Researcher: The starting design is a nanobody against a virulence RhuM family protein from Enterobacterales.

Target: MEDKYLTQSPAGEFIMFASGDGKVRVECRFESNTLWLSQGMICELYGKAKATISEHIKNIFADGELEENSVVRFYRTTASDGKNYQIQYFSLPLILAVGYRVRSPRGTQFRQWATQTLQAYLIKGFVMANDTLKNPPG

Nanobody, numbered sequentially along the chain: QVQLQESGGGLVQAGGSLRLSCAASGSVNSDYIMGWYRQAPGKQRELVAVIKKGVSNYADSVKGRFTISRDNAKNTVYLQMDSLRPEDTAVYYCNASNTEEDPTDYWGQGTQVTVSS

The two are predicted to dock like this:
Amino acid sequence: MEDKYLTQSPAGEFIMFASGDGKVRVECRFESNTLWLSQGMICELYGKAKATISEHIKNIFADGELEENSVVRFYRTTASDGKNYQIQYFSLPLILAVGYRVRSPRGTQFRQWATQTLQAYLIKGFVMANDTLKNPPG
Amino acid sequence: QVQLQESGGGLVQAGGSLRLSCAASGSVNSDYIMGWYRQAPGKQRELVAVIKKGVSNYADSVKGRFTISRDNAKNTVYLQMDSLRPEDTAVYYCNASNTEEDPTDYWGQGTQVTVSS
């Protein structure tokens, strides 16, 4: 598994986050009006070990902060070796909850970027709906 | 190594129900993503449902009609198929995937489901 996943646009809509220092780039899947990252991408985003991120995710669910079925999805992807497999992805509420627990400075940057990005998508959706009402497609 | 064996397929009338079972080898644990895919003649294999540790996802075409479940003590995953339609006719395949650092992808041999009108 190489960094191709960070720069590729496989099936689905993807939006790239880049940290201000340019050291972190994560490809966020955009679906259901929110952003999704795999656990590995969350580890990379916050610069923390897998075990640390896994423990925080476990505690978030055990504490009842978030309900698993609302923030967890599984997406099948093709690895750089051509093989298909499934990856667990987490939605934005879970990503932010981990950020608060690990107190990563990248959490603030990601939250600000995600807010602006999702606002842009909401405005785009509103403009498209108004265009449909004013100039219905033929 | 993981081995998967499906069972429970057959012929059923539209509106009827079937329950598929997939017995997994003892090397599968609760960290595997398990699921069901199907392939109709002349079509690509498509997702039906997946489950890991109680989290389940479904294809839109089967939501509300199919239920995936898993019995860790029996190392078995089930697909309860209700309100069956002729378009559900396909070979149903069990899948097990490990998403850790060494991703793996195992498939069963499939079980035929035929829904007559």

How does it sit?

Modeller: Every structure and binding verdict here comes from prediction, with nothing measured. The nanobody lies against target strands. Its I33 in CDR1 and V50, K52 and V55 in CDR2 surround target F74, while N57 hydrogen-bonds to that residue's backbone. Framework Y37 hydrogen-bonds to target R76 and Q86. In CDR3, P103 rests on target Y85, and E101 and D105 form salt bridges with target K50 and R76, respectively. This is the current lead.

Researcher: What does K52I/P103A do?

Modeller: Computed binding goes down sharply. In the lead, K52 lies against target F74 and P103 against target Y85, but the variant cannot be placed reliably. Losing lysine's reach or proline's rigidity could be responsible.

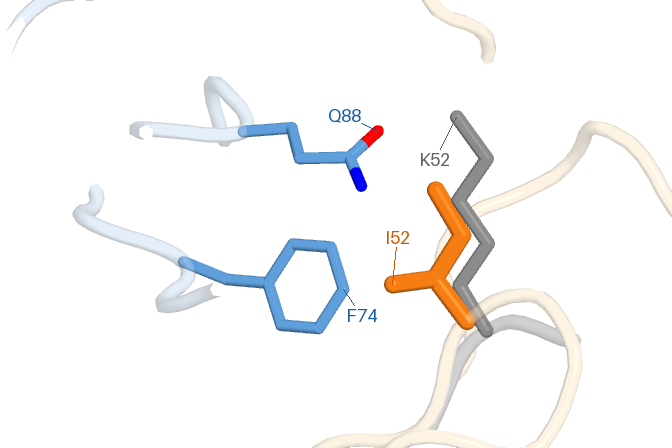
K52I overlaid on the earlier pose near target F74 and Q88, with the old side chain gray, the new one orange and target residues blue. Dashes in these pictures mark polar contacts in a single prediction; the discussion ignores those that don't recur across predictions.

Researcher: And S56T/N57R/E100Y?

Modeller: That design is far less likely to bind, by the model, and its position is uncertain. S56 had a backbone hydrogen bond to target N69, N57 met target R73 and F74, and E100 in CDR3 had no stable partner. Arginine might be repelled by R73, though it isn't tested alone.

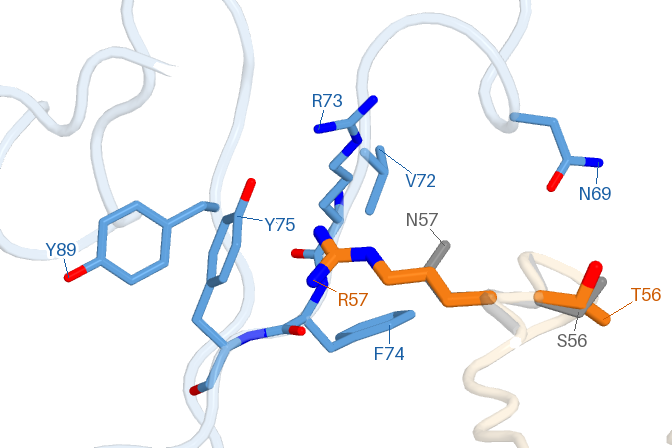
N57R and S56T overlaid on the earlier pose near target N69, R73 and F74.

Researcher: How about V55T/S97T/E101D?

Modeller: The combination is computed to be unfavorable, with no dependable pose. V55 sat against target E68, V72 and F74, S97 in CDR3 grazed target Q86, and E101 paired with target K50. Threonine at 55 would bring a hydroxyl into a largely nonpolar contact, which is one possible cost.

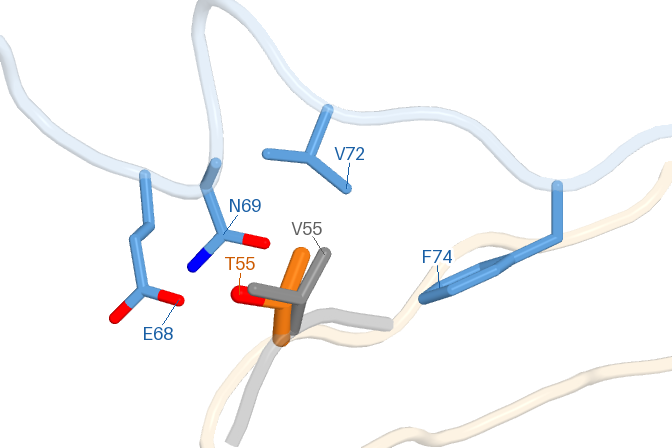
V55T overlaid on the earlier pose near target E68, V72 and F74.

Researcher: What happens with N95S/S97Q in CDR3?

Modeller: Computed binding falls a long way. N95 only brushed target R76 and Q86, and S97 brushed Q86. Such light contacts don't explain the drop, and the model offers no trustworthy arrangement to inspect.

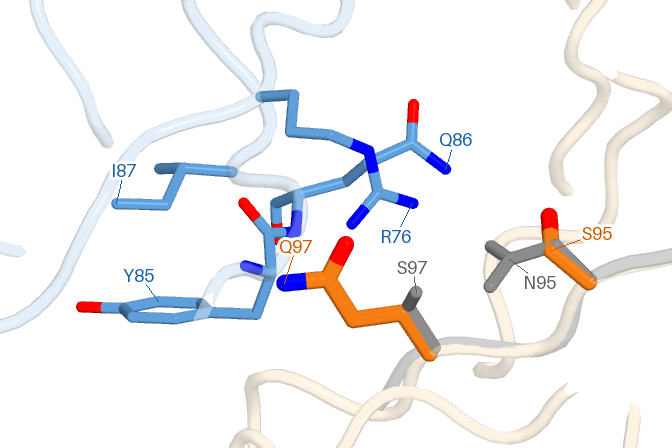
S97Q and N95S overlaid on the earlier pose near target R76, Y85 and Q86.

Researcher: And G54E/S97R?

Modeller: This pair is computed to be strongly unfavorable. G54 in CDR2 was at the edge of target N69, and S97 at the edge of Q86. Long, charged side chains may crowd these spots, but without a reliable pose that remains a guess.

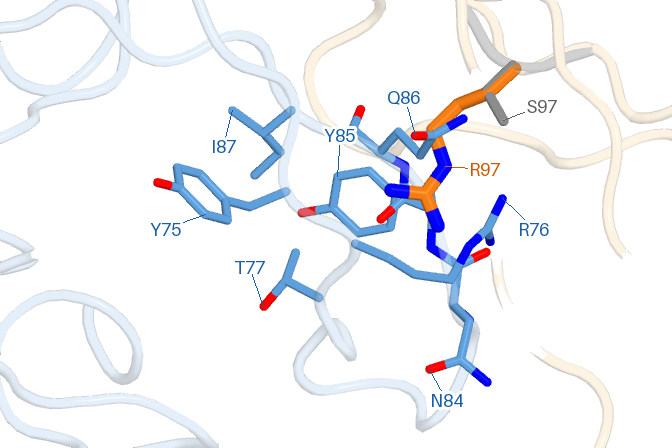
S97R overlaid on the earlier pose near target R76, Y85, Q86 and I87.

Researcher: What about S56L/N95V?

Modeller: By the model, it is much less likely to bind, and it finds no settled placement. Both substitutions trade polar side chains for hydrophobic ones. Leucine could in principle keep the backbone bond from 56 to target N69, whereas valine cannot offer asparagine's amide to target R76. Their effects can't be separated here.

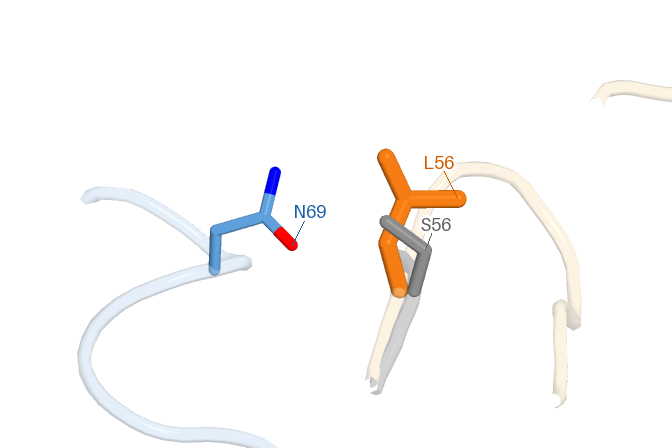
S56L overlaid on the earlier pose near target N69.

Researcher: How does G54S/T104V fare?

Modeller: Computed binding goes up, making this the current lead. S54 skims target E68 as well as N69, and V104 in CDR3 lightly meets target Y85, where threonine had no lasting contact. The pose also shifts, bringing nanobody I33 against target I87 and Q88, and N57 against F74. That repositioning may matter more than either new side chain's own contacts.

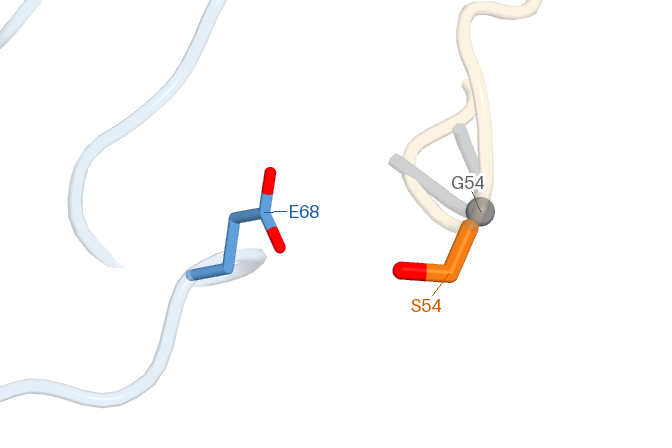
G54S beside target E68.

Researcher: What does S56T/N57Q/P103M do on that background?

Modeller: It is computed to be favorable and becomes the current lead. Where P103 met only target Y85, methionine also reaches K4, Y5, L6 and A79, and its backbone hydrogen-bonds to K4. Q57 keeps the bond to target F74's backbone but loses contact with R73. T56 stays marginal at N69, and nanobody Y37 stops leaning on R76. A flexible hydrophobic side chain covering more surface is a plausible explanation, though all three substitutions share the result.

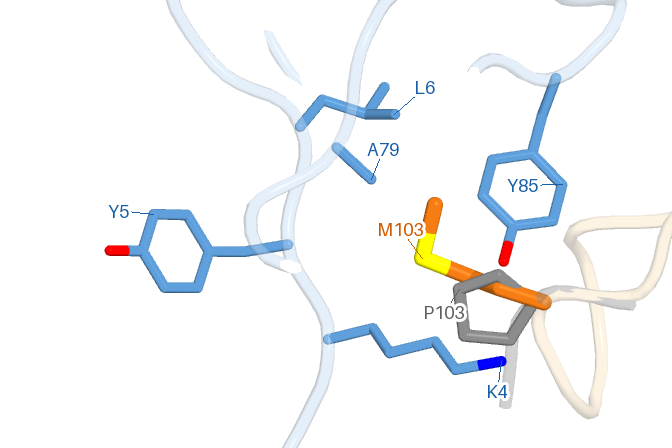
P103M with target K4, Y5, L6, A79 and Y85.

Researcher: And K52L/V55K/S97I?

Modeller: Computed binding drops steeply, leaving no credible pose. In the current lead, K52 touches target F74 and hydrogen-bonds to Q88, V55 lies against E68, V72 and F74, and S97 bonds to Q86's backbone. Leucine and isoleucine cannot make side-chain hydrogen bonds, and lysine puts a charge beside nonpolar groups. Any of these could contribute.

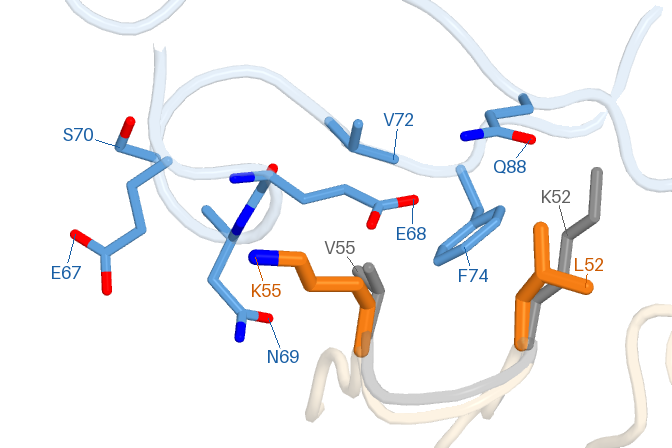
V55K and K52L overlaid on the earlier pose near target E68, V72, F74 and Q88.

Researcher: What comes of I33P/T56V?

Modeller: The design is less likely to bind, by the model. I33 spanned target F74, Q86 and I87, while proline retains only F74. V56 makes a backbone hydrogen bond to N69, which T56 only grazed. I infer that the lost coverage outweighs that bond.

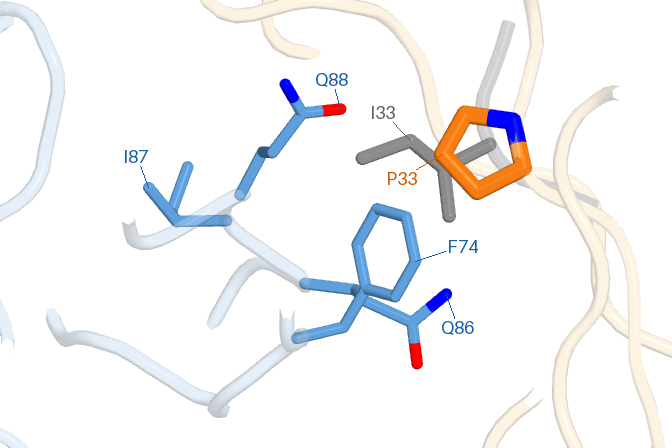
I33P with target F74, Q86, I87 and Q88.

Researcher: And E101D alone?

Modeller: Computed binding is essentially unchanged, so the current lead keeps E101. The starting salt bridge to target K50 is already absent in this lead, and neither acid has a consistent partner, which probably explains why shortening it matters little.

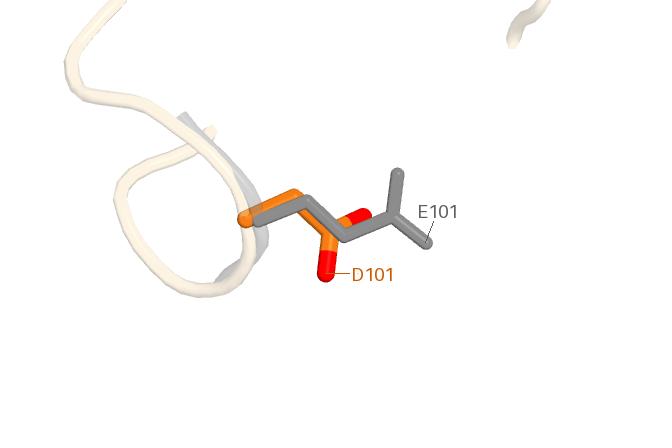
E101D, with no target residue close enough to draw.

Researcher: How about I33V/M103R?

Modeller: Those substitutions are computed to be unfavorable. The shorter valine holds target F74 and Q86 but loses I87. Arginine keeps only Y85 from methionine's patch and gives up the backbone bond to K4. Nanobody S97 also loses Q86, although Y37 settles back onto R76. Reduced hydrophobic coverage at either position could account for the decline.

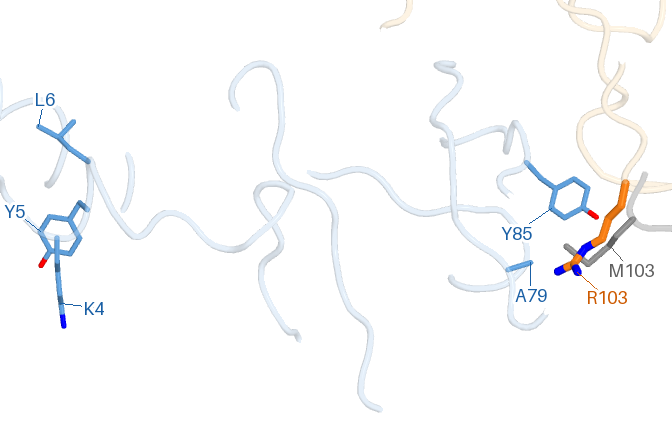
M103R with target K4, Y5, L6, A79 and Y85.

Researcher: What does T99Y in CDR3 do?

Modeller: The design is more likely to bind, by the model, and is now the current lead. Threonine touched target Y85 and I87. Tyrosine keeps both, extends to K4, L6 and A79, bonds through its backbone to K4, and hydrogen-bonds to Y5's backbone. Nanobody M103 gives up L6 and its K4 bond, while Y37 regains its packing against R76. The ring seems suited to this largely hydrophobic patch, with a hydroxyl available for the backbone at its edge.

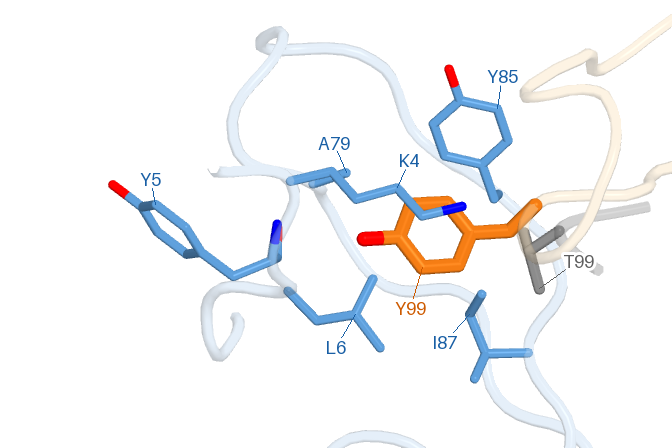
T99Y with target K4, Y5, L6, A79, Y85 and I87.

Researcher: And N95A?

Modeller: Computed binding goes down heavily, and the complex can no longer be placed with confidence. In the current lead, N95 hydrogen-bonds to target R76, which alanine's methyl cannot do. As a lone substitution, it suggests the amide matters, consistent with the earlier designs carrying serine or valine there.

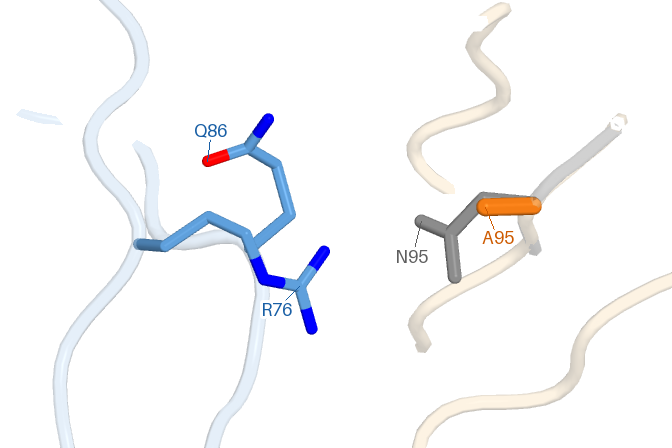
N95A overlaid on the earlier pose near target R76 and Q86.

Researcher: What about Q57Y/M103Y?

Modeller: That is computed to be highly unfavorable, with an unresolved pose. Q57 lay against target R73 and F74 and bonded to F74's backbone. M103 touched target K4 and bonded through its own backbone to Y85. A ring at 57 might disrupt the bond, or one at 103 might compete with nanobody Y99 for space.

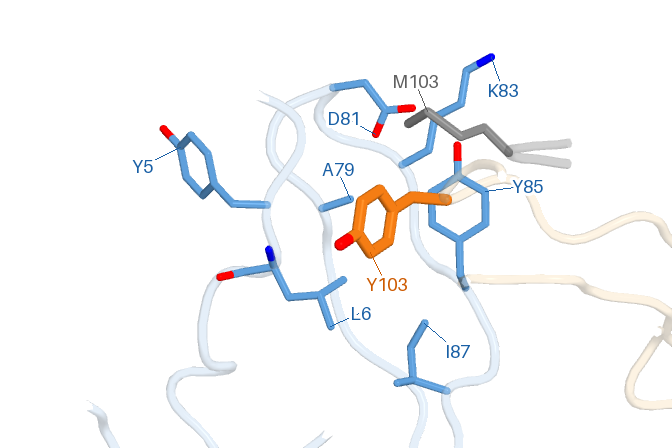
M103Y overlaid on the earlier pose near target Y5, L6, A79 and Y85.

Researcher: And Y99E?

Modeller: Computed binding goes down. Glutamate keeps target I87 and forms hydrogen bonds to K50 and Q88's backbone, but abandons K4, Y5, L6, A79 and Y85. Nanobody M103 recovers L6 and its K4 bond. These gains apparently don't replace the ring's broad coverage, so Y99 stays.

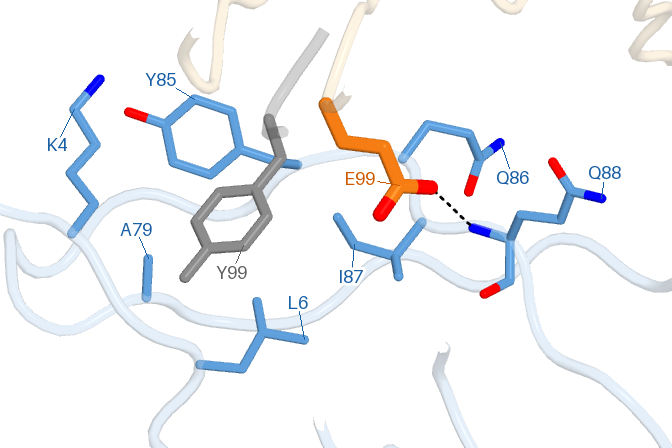
Y99E with target K4, L6, A79, Y85, I87 and Q88.

Researcher: Which design comes out best overall?

Modeller: The one carrying G54S/S56T/N57Q/T99Y/P103M/T104V. By the model, it is far more likely to bind than the start, though its predicted interface is only moderately certain.

Final sequence: QVQLQESGGGLVQAGGSLRLSCAASGSVNSDYIMGWYRQAPGKQRELVAVIKKSVTQYADSVKGRFTISRDNAKNTVYLQMDSLRPEDTAVYYCNASNYEEDMVDYWGQGTQVTVSS

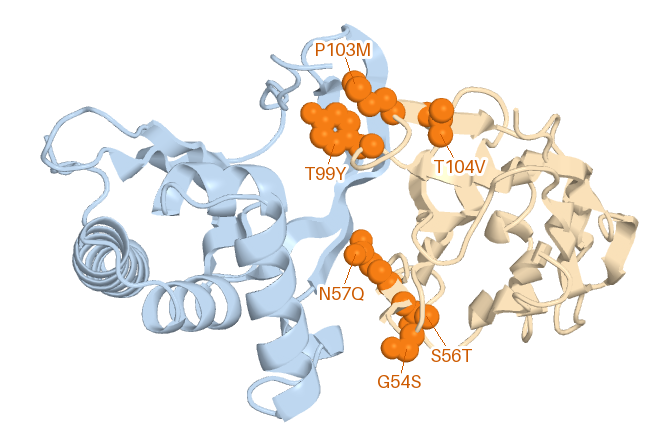
The whole final complex, with the target pale blue, the nanobody pale orange and side chains that differ from the start as orange spheres.

Researcher: So what does this target want from a binder?

Modeller: The predictions favor covering two patches. Around target F74, that means hydrophobic I33, V50 and V55 on the nanobody, K52 reaching target Q88, and an amide at 57 bonding to F74's backbone. Across target K4, L6, A79, Y85 and I87, they favor an aromatic Y99, with flexible M103 alongside.

Between those patches they favor polar partners: nanobody Y37, N95 and acidic D105 for target R76, and Y37 and small S97 for target Q86. Nanobody E100 also pairs with target K50, while 101 tolerates either acid.

The clearest things to avoid, from single substitutions, are removing the amide at 95 and replacing the ring at 99 with an acid. Combined substitutions argue more tentatively against shrinking 33, a hydrophobic replacement at 52, polarity at 55, enlarging 97, and arginine or tyrosine at 57 or 103.